Side-chain changes in an antibody Fv against a Paenibacillus dehydrogenase

The starting design is an antibody Fv whose heavy-chain loops sit across helices and a pair of strands in the target, a dehydrogenase from Paenibacillus. All structures here are computer models, and the effects on binding are predicted from them rather than measured.

Target sequence: MPRISYEEAKAKYQLWNEAEDAIATGKAYSIAGRSLTRADMDTVLMMKRKYGRIVDAYENGGRRRSRTSGFYPVDR

Starting design: VH: QVQLVQSGAEVKKPGASVKVSCKASGYKFYLVPLHWVRQAPGQGLEWMGEINPPFDEIKYHQNFKDRVTMTRDTSISTAYMELSRLRSDDTAVYYCARGKGETSPDGAFHYWGQGTTVTVSS VL: DIVMSQSPSSLSASVGDRVTITCKSSQSLYDSGSNKNNLAWYQQKPGKSPKLLIYWASSLESGVPDRFSGSGSGTDFTLTISSLQPEDFATYYCQQSDSGYTFGQGTKLEIK

Folding the sequences together gives this model.
């Protein structure tokens, strides 16, 4: 399980997703006391992917569809 | 209403460690950086470091980097600053402090804890 | 670290006086990206935490009386109290946030 909670991961993902949208359209955006511009896009995308994976782990945790299975019940 | 409430005063001997806590309320603790600043008796203010959760970064001032550890426990909205190998000149009031919010890059400390007095004496 | 130098180290003034305190930085605090100077002013009374007065060199913090004002740019900054009140007895600090965080050594204001 990830080291941070689902609520934290989701909030951070949303924050970085908003940053991506803003700087892609030329808007100024700030996170945690730092101003971001289009030049920061690589960092923004890296952080968005980082927290996105954690969110995905929580939202898909406990399911076994990743590598093995389909589940294939054929009710007869 | 943002509040930062710190742990109580401590008296330590040289060579010991001290761990000061800062409990935050009134905002999403994991979205806003928290800073530590100290003030020796009759002296000015000295920035020690910052925990920055959105960037997943911790920065320490070079004067403290070998002796300070800053941590957090998000489940109880509490930050910690631990200073090891204490010397008499570490006697100071230690503050936690926070900027305006998630999206304000003014670099100023808008909110301060009440301070924790640490006295280091033989 | 950016060195912050305040002047004077202390002063005494009477209620109603206009008081100025200066702060000089060892390098420019102007950030062209934000078009702001990364300079703040704080008031601190004995036994209390610092209180933010001014940020971005000239922006007044909410709840701070308008007799306080800040000015300056680059390396030279001034805090002005236009009509000194008895409650303004305190030590005042400038602070830069352009590269790390550094405070001036403080200016002690005594009210006669």
């Amino acid at each position: 399980m990830p080291r941070i909670s689902y609520e934290e991961a989701k909030a951070k993902y949303q924050l970085w997703n908003e940053a991506e949208d803003a700087i892609a359209t030329g808007k100024a955006y700030s996170i945690a006391g730092r101003s971001l511009t289009r030049a920061d896009m690589d960092t923004v995308l890296m952080m968005k992917r980082k927290y996105g994976r954690i969110v995905d782990a929580y939202e898909n945790g406990g399911r076994r569809r990743s590598r093995t299975s389909g589940f294939y019940p054929v009710d007869r | 209403q943002v509040q930062l409430v710190q742990s109580g005063a401590e008296v330590k001997k040289p060579g010991a460690s001290v761990k000061v806590s800062c409990k935050a309320s009134g905002y999403k603790f994991y979205l806003v950086p928290l800073h530590w600043v100290r003030q020796a008796p009759g002296q000015g203010l000295e920035w020690m470091g910052e925990i920055n959760p959105p960037f997943d970064e911790i920065k320490y001032h070079q004067n403290f980097k070998d002796r300070v550890t800053m941590t957090r426990d998000t489940s109880i909205s509490t930050a910690y600053m631990e200073l090891s190998r204490l010397r008499s000149d570490d006697t100071a009031v230690y503050y936690c402090a926070r900027g305006k919010g998630e999206t304000s890059p003014d670099g100023a400390f808008h909110y301060w804890g009440q301070g924790t007095t640490v006295t280091v004496s033989s | 670290d950016i060195v912050m130098s305040q002047s004077p180290s202390s002063l005494s003034a009477s209620v109603g006086d206009r008081v100025t305190i200066t702060c000089k930085s060892s390098q420019s605090l102007y950030d062209s990206g934000s078009n702001k100077n990364n300079l703040a002013w704080y008031q601190q009374k004995p036994g209390k935490s610092p209180k933010l007065l001014i940020y971005w060199a000239s922006s007044l913090e909410s709840g701070v009386p308008d007799r306080f004002s800040g000015s300056g740019s680059g390396t030279d900054f001034t805090l002005t109290i236009s009509s000194l009140q008895p409650e303004d007895f305190a030590t005042y600090y400038c602070q830069q946030s352009d590269s790390g965080y550094t405070f001036g050594q403080g200016t002690k204001l005594e009210i006669k």

Numbering is sequential along each chain. In CDR-H1, heavy-chain Tyr30 and Leu31 lie along the target helix bearing Glu8, Ala11 and Lys12. In CDR-H2, heavy-chain Pro54 and Phe55 meet target Trp16, Ile31 and Ala32, while heavy-chain Asp56 and Glu57 form salt bridges with target Lys50 and Arg34, respectively. CDR-H3 runs beside target Ser30, Ala32 and Gly33. Each design below is built on the running best and compared with it.

With light-chain Gly33Ile, the modelled interface improves. Glycine at this CDR-L1 position has no steady contact, whereas isoleucine rests against target Thr37. A branched hydrocarbon suits threonine's methyl group, so the gain probably comes from newly buried surface. The change is carried forward.

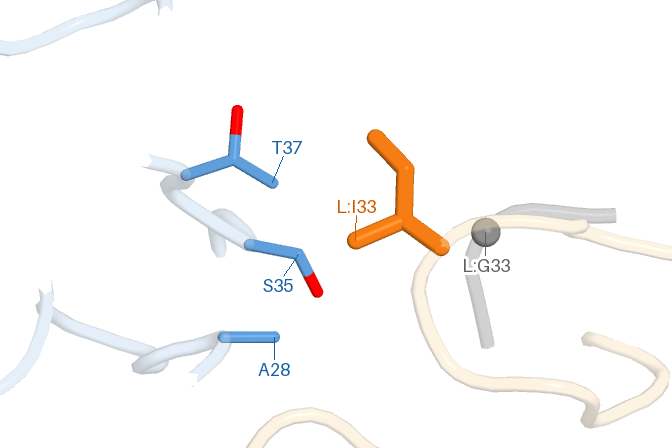
Light-chain Gly33Ile, with the old residue in gray, the new side chain in orange and target Ala28, Ser35 and Thr37 in blue. These views use one predicted model apiece and draw its polar contacts as dashes; the text goes by what most predictions agree on, which may be fewer bonds.

Heavy-chain Leu31Phe together with Glu57Asp is predicted to be strongly deleterious. The leucine had fitted against target Ala11 and Lys12, and the glutamate had paired with target Arg34, but this design cannot be placed reliably. The ring may crowd the helix, or the shorter acid may fall short of the arginine.

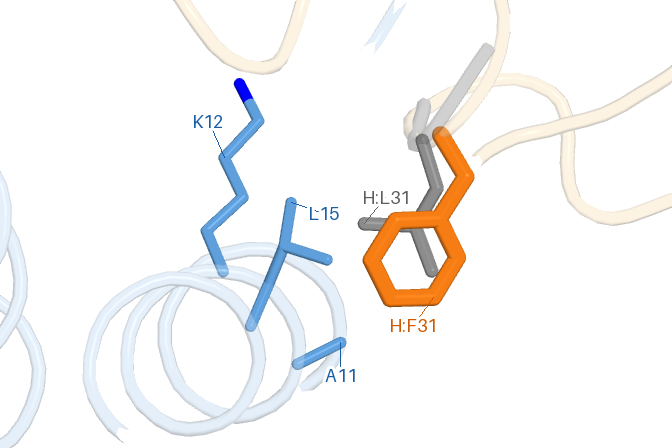
Heavy-chain Leu31Phe beside target Ala11, Lys12 and Leu15.

Heavy-chain Glu102Leu, in CDR-H3, makes the modelled interface deteriorate. The backbone hydrogen bond to target Ala32 survives and the leucine reaches target Leu15, but heavy-chain Leu31 loses touch with target Lys12. The added hydrophobic contact may come at the expense of the neighboring loop's fit.

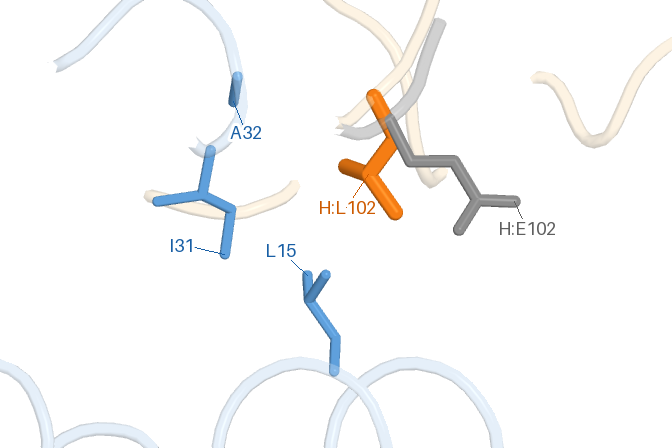
Heavy-chain Glu102Leu with target Leu15, Ile31 and Ala32.

The pairing of heavy-chain Pro53Ala and Lys59Glu is predicted to be deleterious. The antibody adopts a different pose, in which the alanine's backbone hydrogen-bonds to target Lys50 and Tyr51, where the proline's had bonded to target Lys12. The glutamate removes a positive charge near target Arg34 but finds no steady partner. Losing proline's rigidity could explain the shift, though neither change is tested alone.

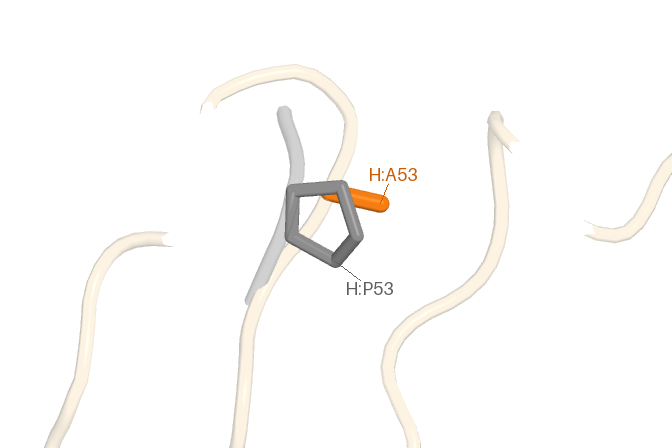
Heavy-chain Pro53Ala, with the old binder laid onto the new pose.

When heavy-chain Leu31Ile is combined with Phe55Arg, the modelled interface deteriorates sharply. No dependable pose emerges. The phenylalanine had nestled among target Trp16, Ile31, Ala32 and Arg34, a largely nonpolar site with a positive edge that seems ill suited to arginine. Isoleucine's branching could also disturb the fit at target Ala11 and Lys12.

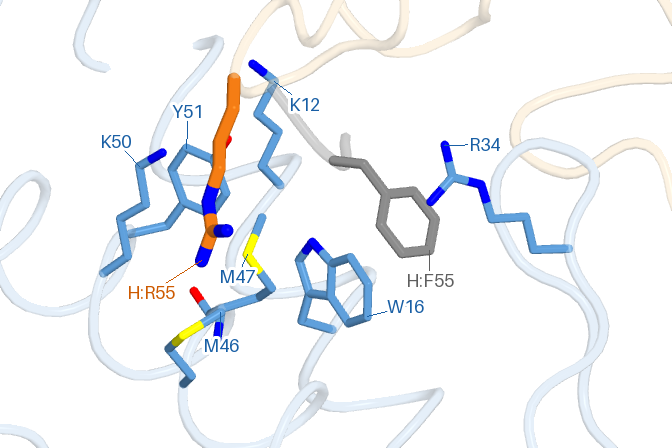
Heavy-chain Phe55Arg laid onto the earlier pose, near target Trp16, Arg34, Met47 and Lys50.

Heavy-chain Tyr30Gln is predicted to be highly deleterious. Tyrosine had covered target Glu8 and Ala11, and with glutamine the antibody's position becomes uncertain. A smaller, flexible amide plausibly cannot replace the broad surface that the ring presents to this helix.

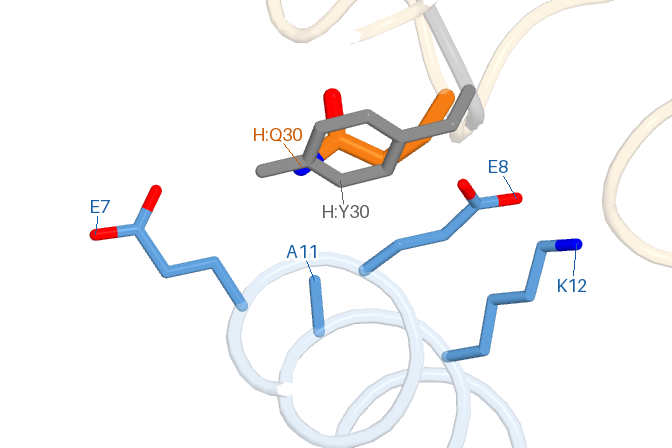
Heavy-chain Tyr30Gln beside target Glu7, Glu8, Ala11 and Lys12.

For heavy-chain Pro33Asp, in CDR-H1, the prediction is neutral. Aspartate touches target Ala32 as proline did. Heavy-chain Glu50 gains a salt bridge to target Arg34, and heavy-chain Asn52 settles against the same arginine. Meanwhile, heavy-chain Phe55 leaves target Ala32, and heavy-chain Arg72 loses its salt bridge to target Glu8. Gains and losses appear to cancel, and the running best is unchanged.

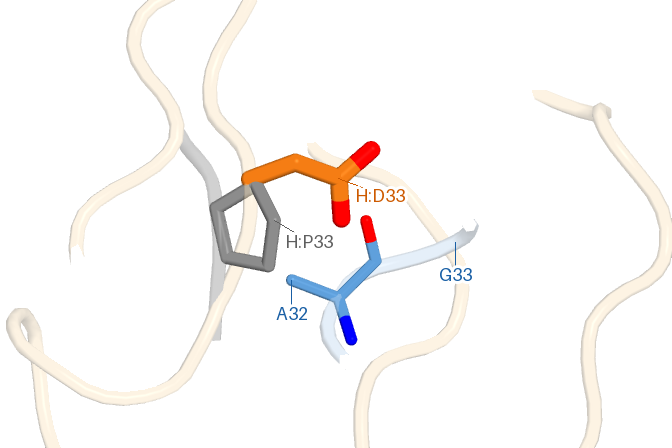
Heavy-chain Pro33Asp next to target Ala32 and Gly33.

With heavy-chain Asp56Arg, the modelled interface deteriorates severely. Aspartate had formed a salt bridge with target Lys50, and the arginine design has no trustworthy pose. The likely cause is that attraction becomes repulsion, perhaps compounded by arginine's bulk.

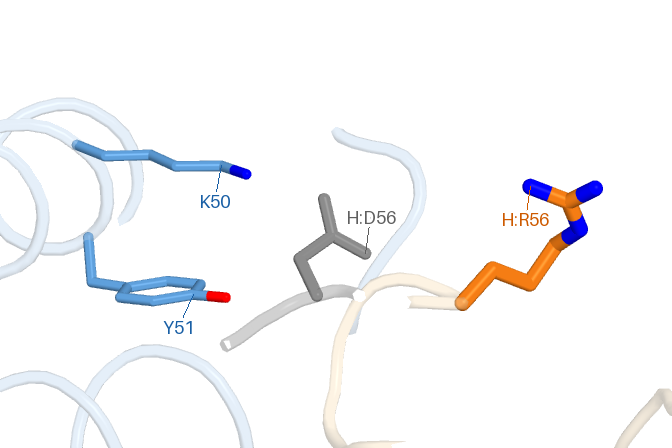
Heavy-chain Asp56Arg laid onto the earlier pose, with target Lys50 and Tyr51.

Heavy-chain Phe55Leu is predicted to be strongly deleterious. Without the ring that lay against target Trp16, Ile31, Ala32 and Arg34, the model cannot settle on a placement. Since leucine is also hydrophobic, this single change suggests that the site needs phenylalanine's size or flat aromatic face.

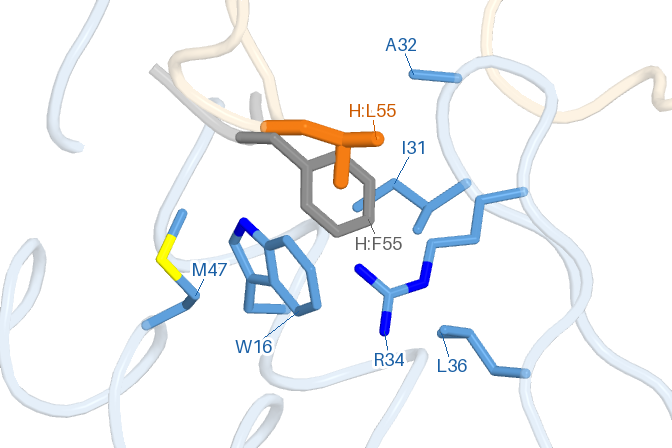
Heavy-chain Phe55Leu among target Trp16, Ile31, Ala32, Arg34, Leu36 and Met47.

Combining heavy-chain Lys59Tyr with Pro105Gln makes the modelled interface deteriorate greatly. The lysine had been close to target Arg34 and the proline had leaned on target Ser30, but the new arrangement is too uncertain to read. Any relief of charge repulsion may be outweighed by tyrosine's bulk or a looser CDR-H3.

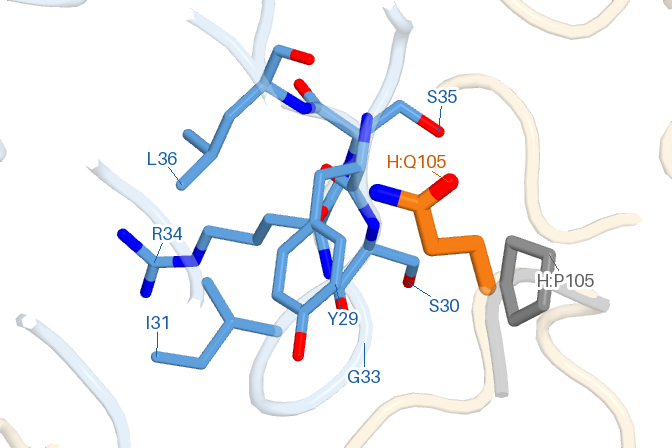
Heavy-chain Pro105Gln laid onto the earlier pose, near target Ser30, Gly33 and Ser35.

Heavy-chain Pro54Met plus Phe55Val is predicted to be severely deleterious. The proline had contacted target Leu15 and Ala32, with its backbone hydrogen-bonded to target Trp16, and no convincing pose remains. Losing the neighboring aromatic ring could be enough to explain this, so methionine's own effect is unknown.

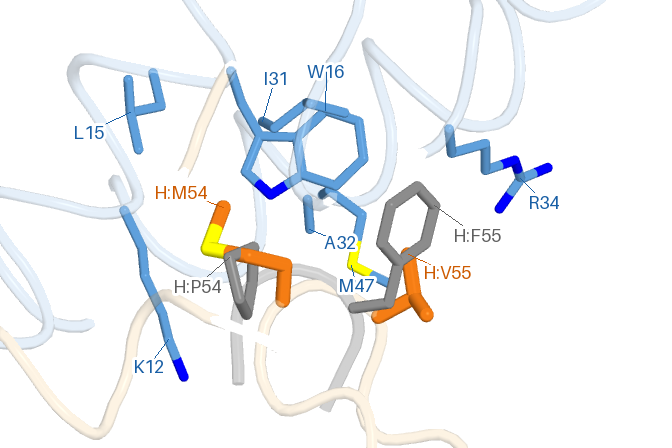
Heavy-chain Pro54Met and Phe55Val with target Leu15, Trp16, Ile31, Ala32 and Arg34.

With heavy-chain Gly107Lys and light-chain Ser34Tyr, the modelled interface improves greatly. Neither original residue had a consistent contact. Now the lysine lies against target Gly33 and the tyrosine against target Ser35, although heavy-chain Pro105 lets go of target Ser30. The larger side chains seem to fill space beside the target's strands, but the credit cannot be divided. Both changes join the running best.

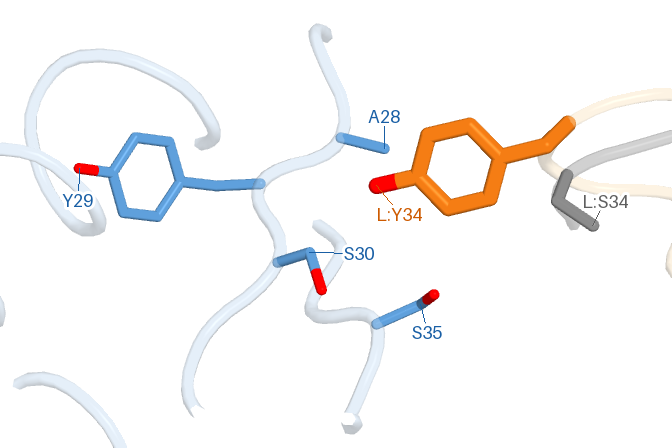
Light-chain Ser34Tyr beside target Ala28, Tyr29, Ser30 and Ser35.

Heavy-chain Tyr30Arg is predicted to be neutral. Tyrosine in the running best contacts target Glu8, while arginine lies along both Glu7 and Glu8, and heavy-chain Pro105 regains target Ser30. A long, positive side chain plausibly suits this acidic patch well enough to stand in for the ring, though no salt bridge appears. Tyrosine stays.

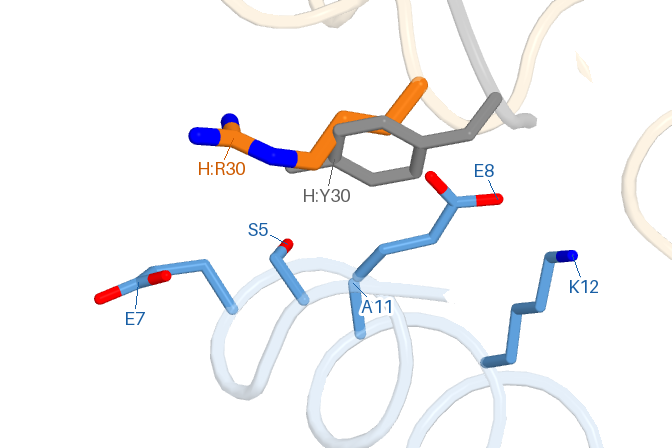
Heavy-chain Tyr30Arg near target Glu7, Glu8, Ala11 and Lys12.

Heavy-chain Pro33Asp together with Lys59Thr is predicted to be beneficial. Aspartate keeps the contact with target Ala32, and threonine only grazes target Arg34, where lysine had brought a like charge. Heavy-chain Glu50 and Asn52 again engage that arginine, and heavy-chain Tyr30 gains a hydrogen bond to target Glu7. Heavy-chain Phe55 and Arg72 lose the same contacts as with Pro33Asp alone, and light-chain Ile33 loses one with target Ser35. Because Pro33Asp was neutral earlier, reduced repulsion is a reasonable explanation, but the background differs and the changes may cooperate. Both are carried forward.

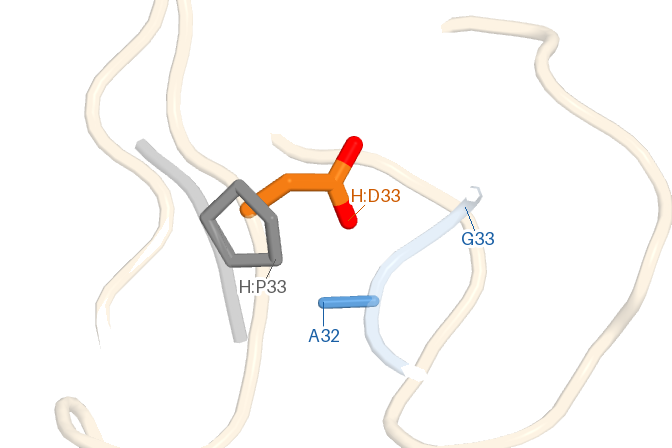
Heavy-chain Pro33Asp with target Ala32 and Gly33.

After heavy-chain Tyr30Leu, the modelled interface deteriorates. Leucine still touches target Glu8 but cannot make tyrosine's hydrogen bond to target Glu7. Elsewhere, heavy-chain Asp56 gains a hydrogen bond to target Tyr51. A shorter, purely nonpolar side chain probably matches the acidic end of the helix less well.

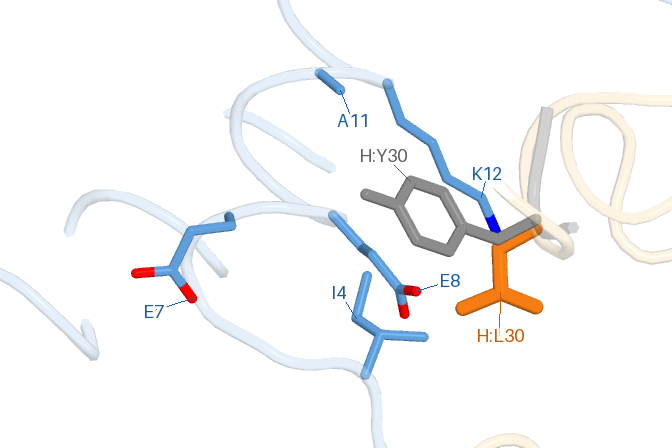
Heavy-chain Tyr30Leu beside target Ile4, Glu7, Glu8 and Ala11.

The combination of heavy-chain Phe55Lys and Thr103Val is predicted to be highly deleterious. The phenylalanine had been seated against target Trp16, Ile31, Arg34 and Leu36, and the threonine against target Tyr29. This design yields no reliable complex. A flexible positive side chain in the aromatic site is the likelier culprit, given the other replacements there.

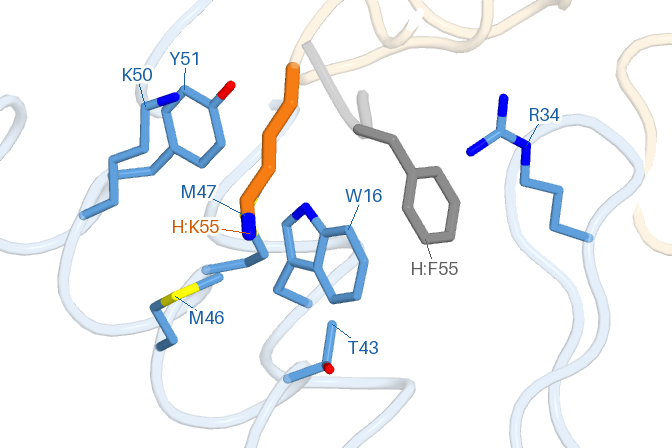
Heavy-chain Phe55Lys laid onto the earlier pose, near target Trp16, Arg34, Met47 and Lys50.

With heavy-chain Leu31Asn and Pro53Gly, the modelled interface deteriorates sharply. Leucine had spanned target Ala11, Lys12 and Leu15, whereas asparagine reaches only Leu15. Glycine preserves the backbone hydrogen bond to target Lys12, but heavy-chain Ser104 loses its own to target Ser30. Reduced nonpolar coverage and a more flexible CDR-H2 may both contribute.

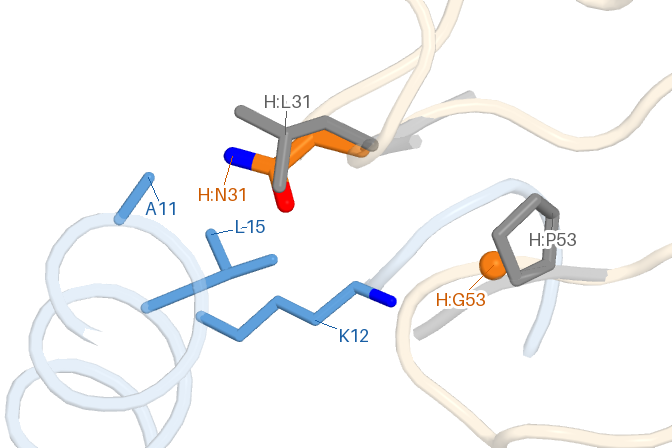
Heavy-chain Leu31Asn and Pro53Gly with target Ala11, Lys12 and Leu15.

Heavy-chain Thr103Val plus Ser104Tyr leaves the modelled interface about as good as before. Valine meets target Tyr29 as the similarly shaped threonine did, and tyrosine retains serine's backbone hydrogen bond to target Ser30. Heavy-chain Tyr30 loses its hydrogen bond to target Glu7 without evident net cost. These CDR-H3 contacts seem to rely on shape and backbone, which would explain the tolerance. Neither change is kept.

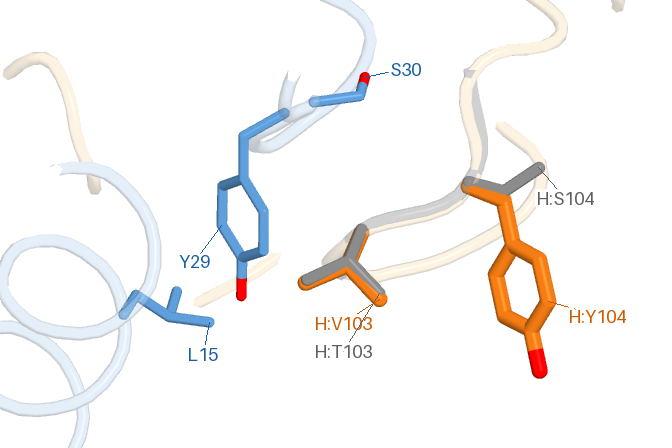
Heavy-chain Thr103Val and Ser104Tyr near target Leu15, Tyr29 and Ser30.

The best design overall carries light-chain Gly33Ile and Ser34Tyr with heavy-chain Pro33Asp, Lys59Thr and Gly107Lys. Its interface is modelled with confidence and is predicted to be far better than the starting one.

Final design: VH: QVQLVQSGAEVKKPGASVKVSCKASGYKFYLVDLHWVRQAPGQGLEWMGEINPPFDEITYHQNFKDRVTMTRDTSISTAYMELSRLRSDDTAVYYCARGKGETSPDKAFHYWGQGTTVTVSS VL: DIVMSQSPSSLSASVGDRVTITCKSSQSLYDSIYNKNNLAWYQQKPGKSPKLLIYWASSLESGVPDRFSGSGSGTDFTLTISSLQPEDFATYYCQQSDSGYTFGQGTKLEIK

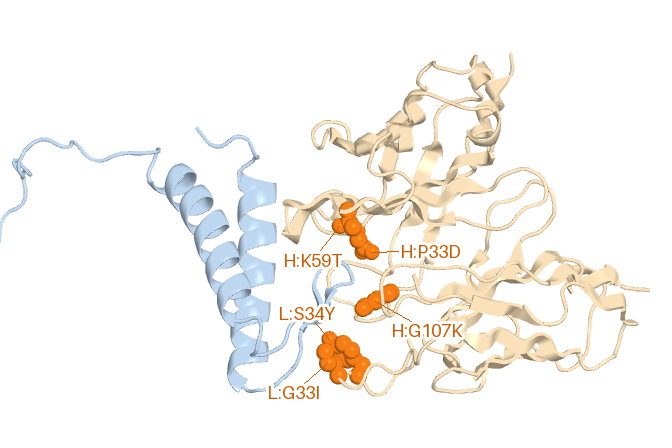
The whole final complex, with the target in pale blue, the binder in pale orange and side chains that differ from the start as orange spheres.

For this target, the predictions favor a CDR-H2 core with aromatic heavy-chain Phe55 against target Trp16, Ile31, Arg34 and Leu36, and acidic heavy-chain Asp56 facing target Lys50. Around target Arg34 they favor heavy-chain Glu50 and Glu57 as salt-bridge partners, with uncharged Thr59 accompanied by Asp33. Along the helix, heavy-chain position 30 does best with a large side chain capable of polar contacts, tyrosine or arginine. Nonpolar heavy-chain Leu31 and rigid Pro53 and Pro54 also look worth keeping, although they are changed only in combinations.

At the target's strands, the predictions favor backbone hydrogen bonds from heavy-chain Glu102 and Ser104, hydrophobic light-chain Ile33 on target Thr37, and the pair of light-chain Tyr34 and heavy-chain Lys107. In the final model that tyrosine rests on target Ala28 and the lysine shows no steady contact, so the lysine's role is unclear. On the heavy chain, the predictions argue against removing the ring at position 55, reversing the charge at 56, placing glutamine or leucine at 30, or placing leucine at 102.